Mutations in a minibinder against Elongin-B

The target was Elongin-B.

Target sequence: MDVFLMIRRKKLTIFTDAKDTTTVLELKKIIEGILKIPPQDQQLFNKDNTIMEDDRMLQDYGLTSATAKAQSPATVGLAVRESVDTFEHLELTPYSAPPDLPDVMKSQEANGQEQSS

Starting binder sequence: QNWTEEEKVIMFERALGLLQYLLEQGKSPEEAEEIAREFFIEMLNAKSDKEFAEVWKEMRKRLGGPPFFVADNYFELNQ

Structure prediction before any mutation:
């Protein structure tokens, strides 16, 4: 079954999908393809800040098609290794308000334009 | 489908990620904005969770690219 994820680190969000049977290591390899950070330098966190183990499946952490939906993806925290012995502290910076568009998009997506169905 | 405000914010974030990806691939701002806006509209018009998931997967297939991402520091440029 498909699961949809937001992988978040500090101010970065990665939108991806996987299977509920995808292993944590496989997810780290997807992240490696995007961020160029090898799996051994990644630490992934479940929603309760539990560290996710490489040989476990996403479903072992409650990431299922019912909890990780395309329109409401589940969050996985990411911390990156700082040294041989340490990982950075997990830090997720939430938006204080909905993000505004960059100037390059504002002409087509201004908040005053009707975007609702 | 009437999406919640939180779901719309997530849809918008995905469209921004697509826009950022297209600009990085060398698309003109006009082309990138048009494609990202169309993707956003397709998500809003989805009538079910399944249809939404299909819109997402089809867009990724059409682009042949990796998962999209948003760097929040992009939004800080407006401060």
């Amino acid at each position: 079954m498909d699961v949809f994820l937001m992988i978040r680190r500090k101010k970065l969000t990665i939108f991806t999908d996987a299977k509920d049977t995808t292993t944590v290591l496989e997810l780290k390899k997807i992240i490696e393809g995007i961020l160029k950070i090898p799996p051994q330098d990644q630490q992934l966190f479940n929603k309760d800040n539990t560290i996710m183990e490489d040989d476990r499946m996403l479903q072992d952490y409650g990431l299922t098609s019912a909890t990780a939906k395309a329109q409401s993806p589940a969050t996985v925290g990411l911390a990156v290794r700082e040294s041989v012995d340490t990982f950075e502290h997990l830090e997720l910076t939430p938006y204080s308000a909905p993000p505004d568009l960059p100037d390059v998009m504002k002409s087509q997506e201004a908040n005053g334009q009707e975007q609702s169905s | 489908q009437n999406w919640t405000e939180e779901e719309k914010v997530i849809m918008f974030e995905r469209a921004l990620g697509l826009l950022q990806y297209l600009l990085e691939q060398g698309k003109s701002p006009e082309e990138a904005e048009e494609i990202a806006r169309e993707f956003f509209i397709e998500m809003l018009n989805a009538k079910s969770d399944k249809e939404f998931a299909e819109v997402w997967k089809e867009m990724r297939k059409r682009l042949g690219g990796p998962p999209f991402f948003v760097a929040d520091n992009y939004f800080e440029l407006n401060q």

Nothing was measured experimentally; all structures and effects on binding are computational predictions.

The first variant was Pro67Tyr/Asp72Tyr. The binder's loop residue Pro67 grazed target Phe15 and Thr16, while its strand residue Asp72 made a backbone hydrogen bond to target Lys11 and lay against Lys11 and Tyr95. With these mutations, engagement was predicted to be preserved, and the starting design remained the running best. In a shifted pose, Tyr67 brushed target Phe15 and Tyr72 met target Leu12, perhaps offsetting the lost Lys11 contacts.

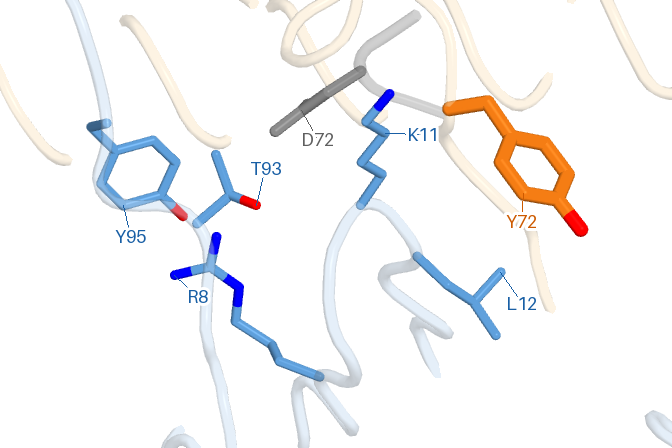
Asp72Tyr near target Lys11, Leu12 and Tyr95, with the old side chain gray, the new one orange and target residues blue. Each close-up shows one of several predicted models, with close polar atoms joined by dashes; a bond that most other predictions lack is treated as absent in the text.

Gln1Ala/Glu7Ala changed the binder's first residue, which had no steady contact, and a first-helix glutamate that skimmed target Gln71. All told, the variant was predicted to bind more weakly. It could not be placed reliably on the target, and such light original contacts did not explain the loss.

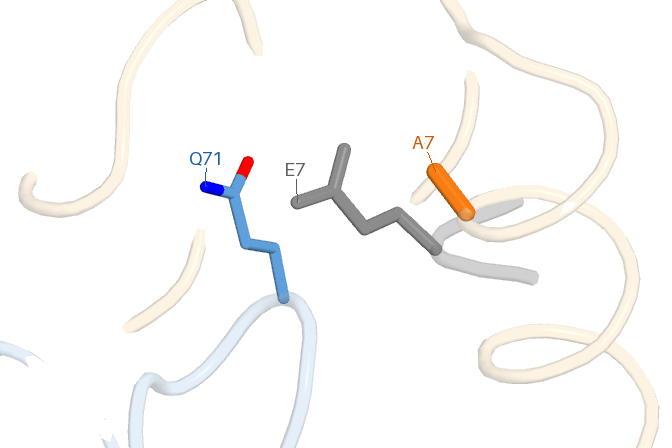
Glu7Ala beside target Gln71.

Arg60His/Asp72Thr replaced a third-helix arginine salt-bridged to target Asp17, along with the aspartate at target Lys11. The model expected binding to hold, and neither mutation was kept. His60 lost the bridge and Thr72 made only faint contacts, but binder Asn73 took over the backbone bond to Lys11. That handover may have compensated, and the bridge appeared dispensable here.

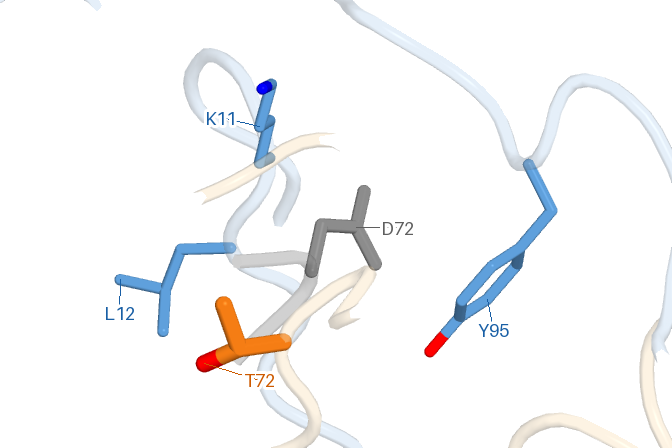
Asp72Thr near target Lys11, Leu12 and Tyr95, with the old binder laid onto the new pose.

In Leu16Lys/Asn78Asp, the original first-helix leucine rested against target Pro102 and the loop asparagine had no stable partner. The resulting binder was modelled as about as tight as the running best, which stayed in place. Neither new residue engaged the target. The pose moved and binder Phe68 reached target Thr16, possibly balancing losses that included the hydrogen bond from binder Glu13 to target Tyr95.

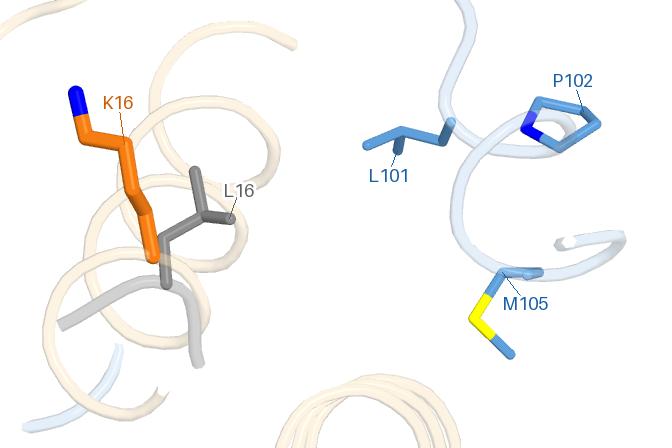
Leu16Lys near target Leu101, Pro102 and Met105.

Asp49Ser/Phe75Leu altered a third-helix residue lying against target Gln71 and a loop residue touching target Tyr95 and Pro99. The pair was predicted to benefit binding and became the running best. Ser49 hydrogen-bonded to Gln71, Leu75 retained both partners of the phenylalanine, and in the adjusted pose binder Asn73 formed a backbone bond with target Lys11. A small hydroxyl side chain plausibly suited the glutamine's amide, although neither mutation was tested alone.

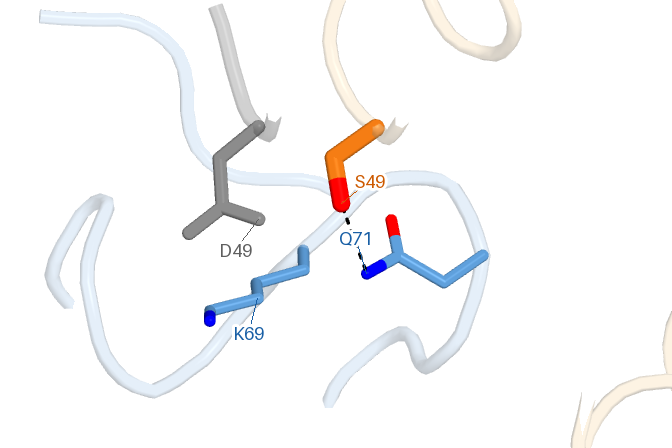
Asp49Ser near target Lys69 and Gln71.

Val9Pro/Arg60Met replaced a first-helix valine touching target Pro98 and the arginine paired with target Asp17. With both changes, engagement was expected to be impaired. Neither new residue held a contact. Since the salt bridge had been lost earlier without evident cost, suspicion fell more on proline, which lacks the backbone amide hydrogen used in helical bonding.

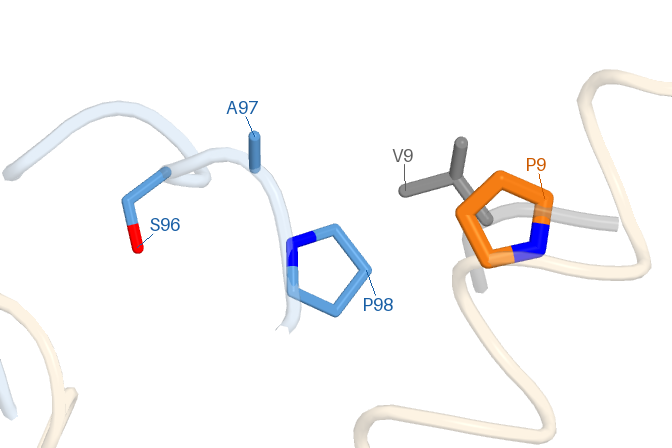
Val9Pro near target Ser96, Ala97 and Pro98.

Trp3Met/Glu76Gln changed two binder loop residues, a tryptophan against target Gln71 and a glutamate salt-bridged to target Lys11. Overall, the variant was predicted to bind far more weakly. No dependable pose emerged. Removing the broad aromatic ring, the negative charge or both may have loosened the binder's hold.

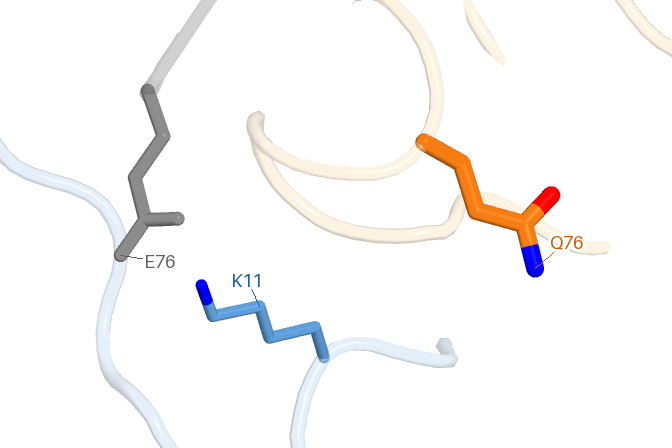
Glu76Gln beside target Lys11, with the variant laid onto the earlier design's pose.

Phe12Tyr/Phe52Val altered a first-helix ring lying against target Leu101, Pro102 and Met105, and a third-helix ring against target Ala70 and Gln71. The model expected binding to rise, and this became the running best. Tyr12 kept the hydrophobic contacts, added target Pro99 and hydrogen-bonded to the backbone of target Asp100. The smaller Val52 retained its partners, and binder Trp56 gained a hydrogen bond to target Asp17. Tyrosine seemed well matched to a nonpolar loop with accessible backbone, but either mutation could have contributed.

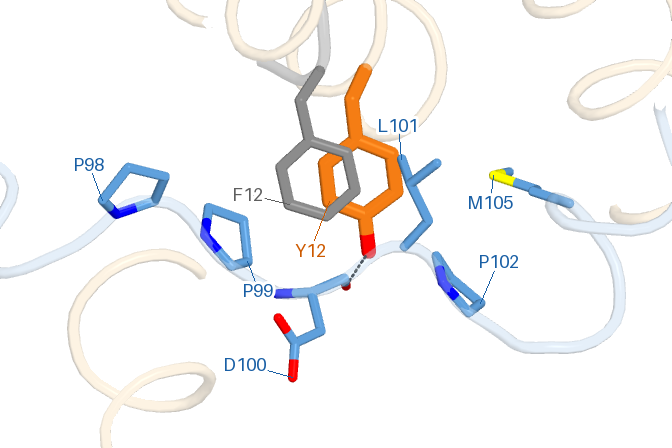
Phe12Tyr beside target Pro99, Asp100, Leu101, Pro102 and Met105.

In Phe68Tyr/Asn73Glu, both sites lay in loops flanking the binder's strand. Phe68 made a backbone bond to target Phe15, and Asn73 now had no steady contact. This binder was modelled as looser than the running best. Tyr68 lay against target Ile14, Thr16, Ile30 and Ile34, and Glu73 bonded to the backbone of target Lys11. These gains did not explain the decline, though the bond between binder Trp56 and target Asp17 disappeared.

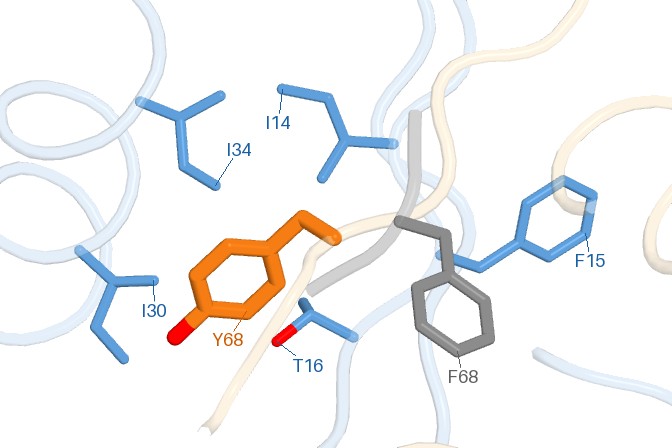
Phe68Tyr near target Ile14, Phe15, Thr16, Ile30 and Ile34.

Gln1His/Arg14Thr changed the uninvolved first residue and a first-helix arginine that lay against target Phe15 and hydrogen-bonded to the backbone of target Ala70. The pair was likely detrimental to binding, according to the prediction. His1 stayed free, while Thr14 kept Phe15 but lost the hydrogen bond as the pose shifted. Threonine was probably too short to serve both partners.

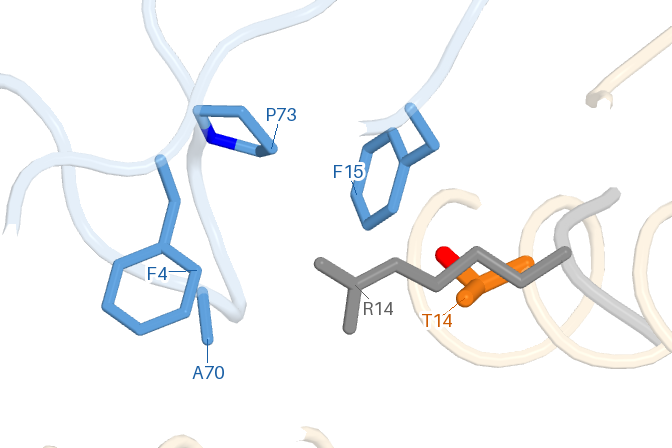
Arg14Thr near target Phe4, Phe15, Ala70 and Pro73.

Phe68Tyr/Asn73Glu/Glu76Leu again replaced the residue bonded to target Phe15 and the free asparagine, adding a loop glutamate that had by then lost its contact. Engagement was predicted to be impaired. Tyr68 only grazed target Ile14 and Phe15, Glu73 met target Pro99, and Leu76 found no partner. The leucine did not rescue the other two mutations, and loss of the bond from binder Tyr12 to target Asp100 may have contributed.

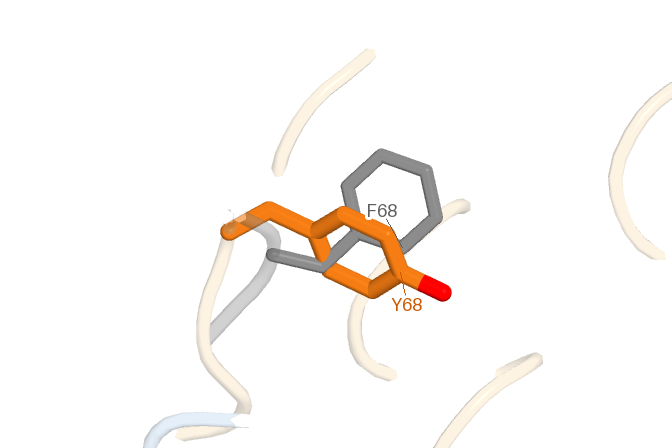
Phe68Tyr, with no target residue close enough to be drawn.

Glu7Asp/Leu44Glu/Leu75Trp altered a glutamate now resting against target Gln71, a second-helix leucine without target contact and a loop leucine skimming target Lys11. Taken together, the changes were predicted to weaken binding greatly. Asp7 hydrogen-bonded to target Ser72 and Trp75 reached target Pro99, but the pose moved and binder Tyr12 lost target Met105. Glu44 made no contact; a charge replacing leucine might have disturbed the binder's own fold.

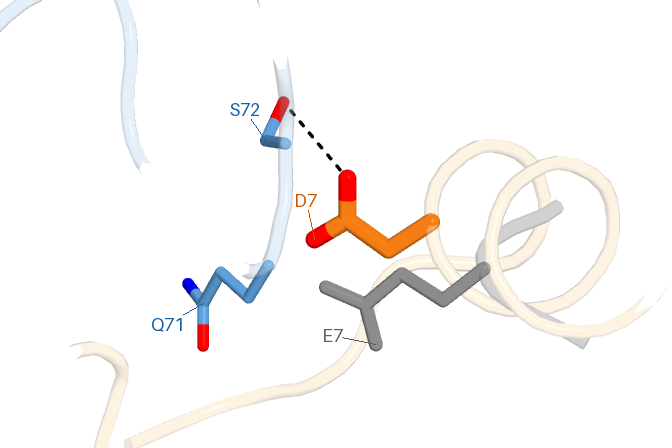
Glu7Asp near target Gln71 and Ser72.

Tyr12Gln/Lys57Pro replaced the tyrosine spanning target Pro99 to Met105 and a third-helix lysine that was salt-bridged to target Asp2 but close to the like charge of target Lys19. The model expected binding to fall. Gln12 retained only target Leu101 and Pro102, Pro57 had no partner, and binder Trp56 left target Phe4 and Phe15 as the pose changed. Loss of the ring and distortion of the helix by proline were both plausible causes.

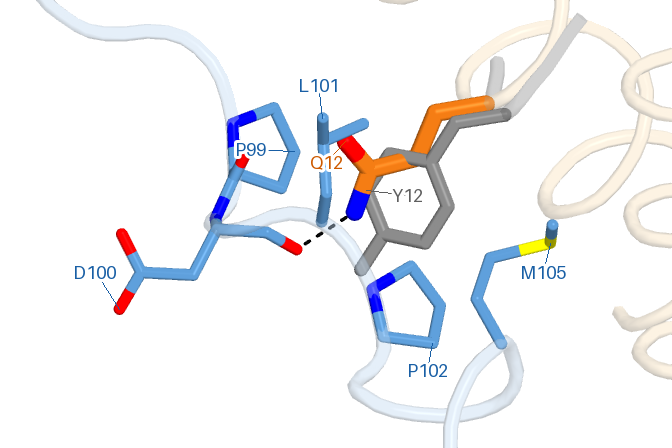
Tyr12Gln near target Pro99, Asp100, Leu101, Pro102 and Met105.

In Pro67Ala/Phe69Met, the original loop proline touched target Thr16 and Ile34, and the strand phenylalanine lay against target Leu12, Ile14 and Ile34. The result was a predicted looser binder than the running best. Both replacements made only glancing contacts, and the backbone bond to target Thr13 passed from binder Val70 to Ala71. The more flexible residues probably fitted this hydrophobic patch less snugly.

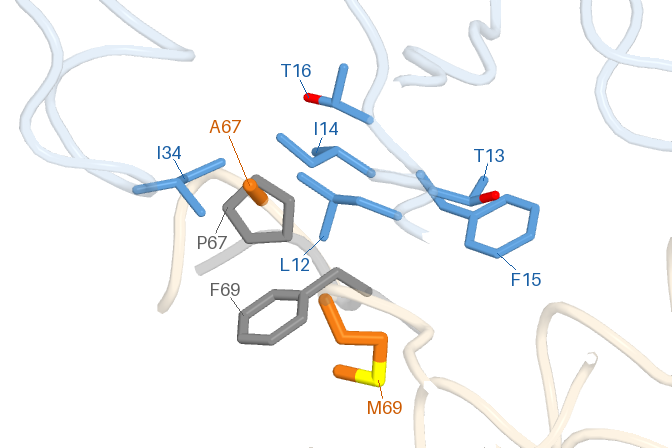
Pro67Ala and Phe69Met near target Leu12, Thr13, Ile14, Phe15, Thr16 and Ile34.

Glu33Lys/Phe68Tyr/Tyr74Asp changed the residue bonded to target Phe15 and two without steady contacts, Glu33 in the second helix and Tyr74 in a loop. The combination was predicted to be beneficial and became the running best. Asp74 formed a salt bridge with target Lys11, Tyr68 touched target Ile34, and Lys33 remained free. Binder Pro67 and Phe69 made backbone bonds to target Thr16 and Phe15, respectively. Charge pairing and fuller strand pairing may have helped. Because Phe68Tyr had also appeared in weaker variants, its own contribution was uncertain.

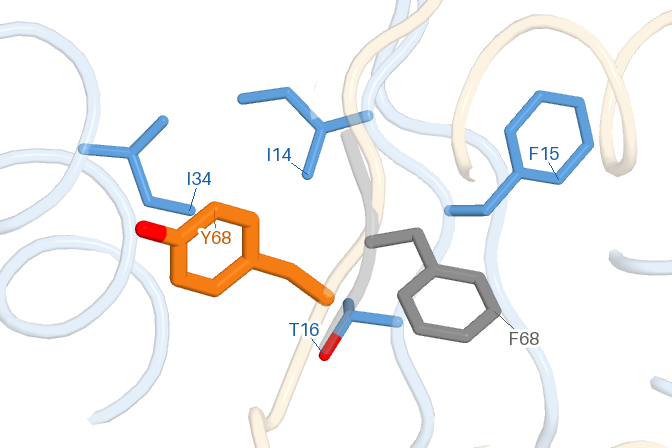
Phe68Tyr near target Ile14, Phe15, Thr16 and Ile34, with the old binder laid onto the new pose.

Leu16Phe/Arg60Lys/Asn73Tyr altered a leucine brushing target Tyr95, the arginine paired with target Asp17, and Asn73. That asparagine now lay against target Lys11 and Tyr95 and hydrogen-bonded to Tyr95 and to the backbones of target Lys11 and Thr93. With these mutations, engagement was expected to suffer. Phe16 reached target Pro99 and Leu101, and Lys60 kept the salt bridge. Tyr73 added target Pro98 and Pro99 but lost the hydrogen bonds to Thr93 and Tyr95. The new rings may also have crowded binder Val9 and Tyr12, which lost target Pro98 and Pro102, respectively.

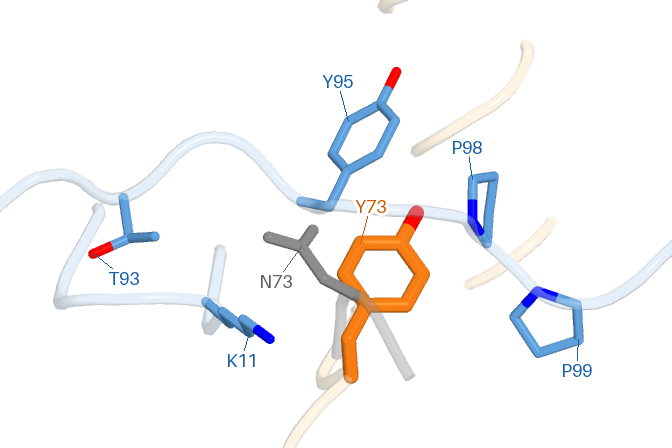
Asn73Tyr near target Lys11, Thr93, Tyr95, Pro98 and Pro99.

Val9Glu/Asn73Glu replaced the same asparagine and the valine, now nestled against target Tyr95, Ala97 and Pro98. All told, the variant was predicted to bind far more weakly. In a displaced pose, Glu9 merely brushed target Pro98 and Glu73 target Lys11. A charge probably suited the valine's nonpolar site poorly, and glutamate's side chain cannot donate hydrogen bonds as asparagine's does. Every variant containing Asn73Glu had fared worse, though it was never tested alone.

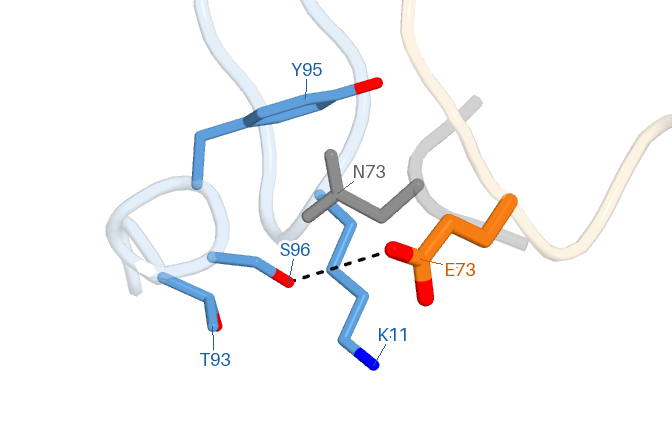
Asn73Glu near target Lys11, Thr93, Tyr95 and Ser96.

Ile10Leu/Leu44His/Leu77Ile changed a first-helix isoleucine against target Met6 and Pro73, and two leucines without target contacts. The model expected binding to fall sharply. Leu10 kept both partners and added target Ser72, while His44 and Ile77 made no contact. Binder Val9 lost target Pro98 and Trp56 lost its bond to target Asp17, but this hardly explained so large a drop. As with Leu44Glu, a polar residue at position 44 may have unsettled the fold.

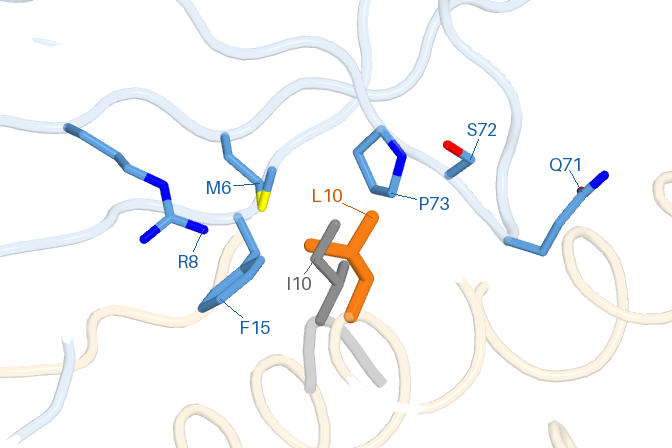
Ile10Leu near target Met6, Arg8, Phe15, Gln71, Ser72 and Pro73.

The best design overall carried Phe12Tyr/Glu33Lys/Asp49Ser/Phe52Val/Phe68Tyr/Tyr74Asp/Phe75Leu. It was predicted to bind far better than the starting design, with a confidently modelled interface.

Final binder sequence: QNWTEEEKVIMYERALGLLQYLLEQGKSPEEAKEIAREFFIEMLNAKSSKEVAEVWKEMRKRLGGPPYFVADNDLELNQ

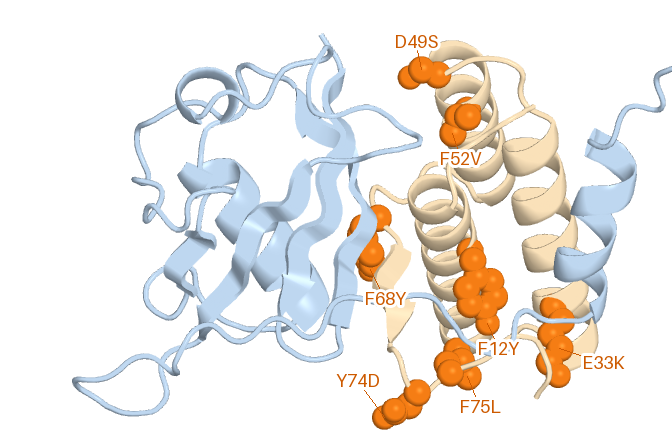
The final complex, with the target pale blue, the binder pale orange and side chains that differ from the start as orange spheres.

The predictions favored a binder whose residues 67 to 73 paired through their backbone with target Lys11 to Thr16, with Pro67 and Phe69 retained. Beside this strand, they favored a compact amide at binder position 73 for target Thr93 and Tyr95, and an acid at 74 for target Lys11. The target's proline-rich stretch from Tyr95 to Met105 suited a small hydrophobic residue at binder position 9 and an aromatic ring, tyrosine in the best design, at 12. Target Phe15 and its surroundings were held by binder Ile10, Glu13, the long hydrogen-bond donor Arg14 and the broad ring of Trp56. Around target Ala70 and Gln71, the favored binder combined Trp3 and Glu7 with a small hydroxyl at 49 and a compact nonpolar residue at 52.

The predictions disfavored variants with proline at helical binder positions 9 or 57, a charge at 9, glutamate or tyrosine at 73, or a polar replacement for Leu44. Since mutations were always combined, these single-position preferences remained inferences.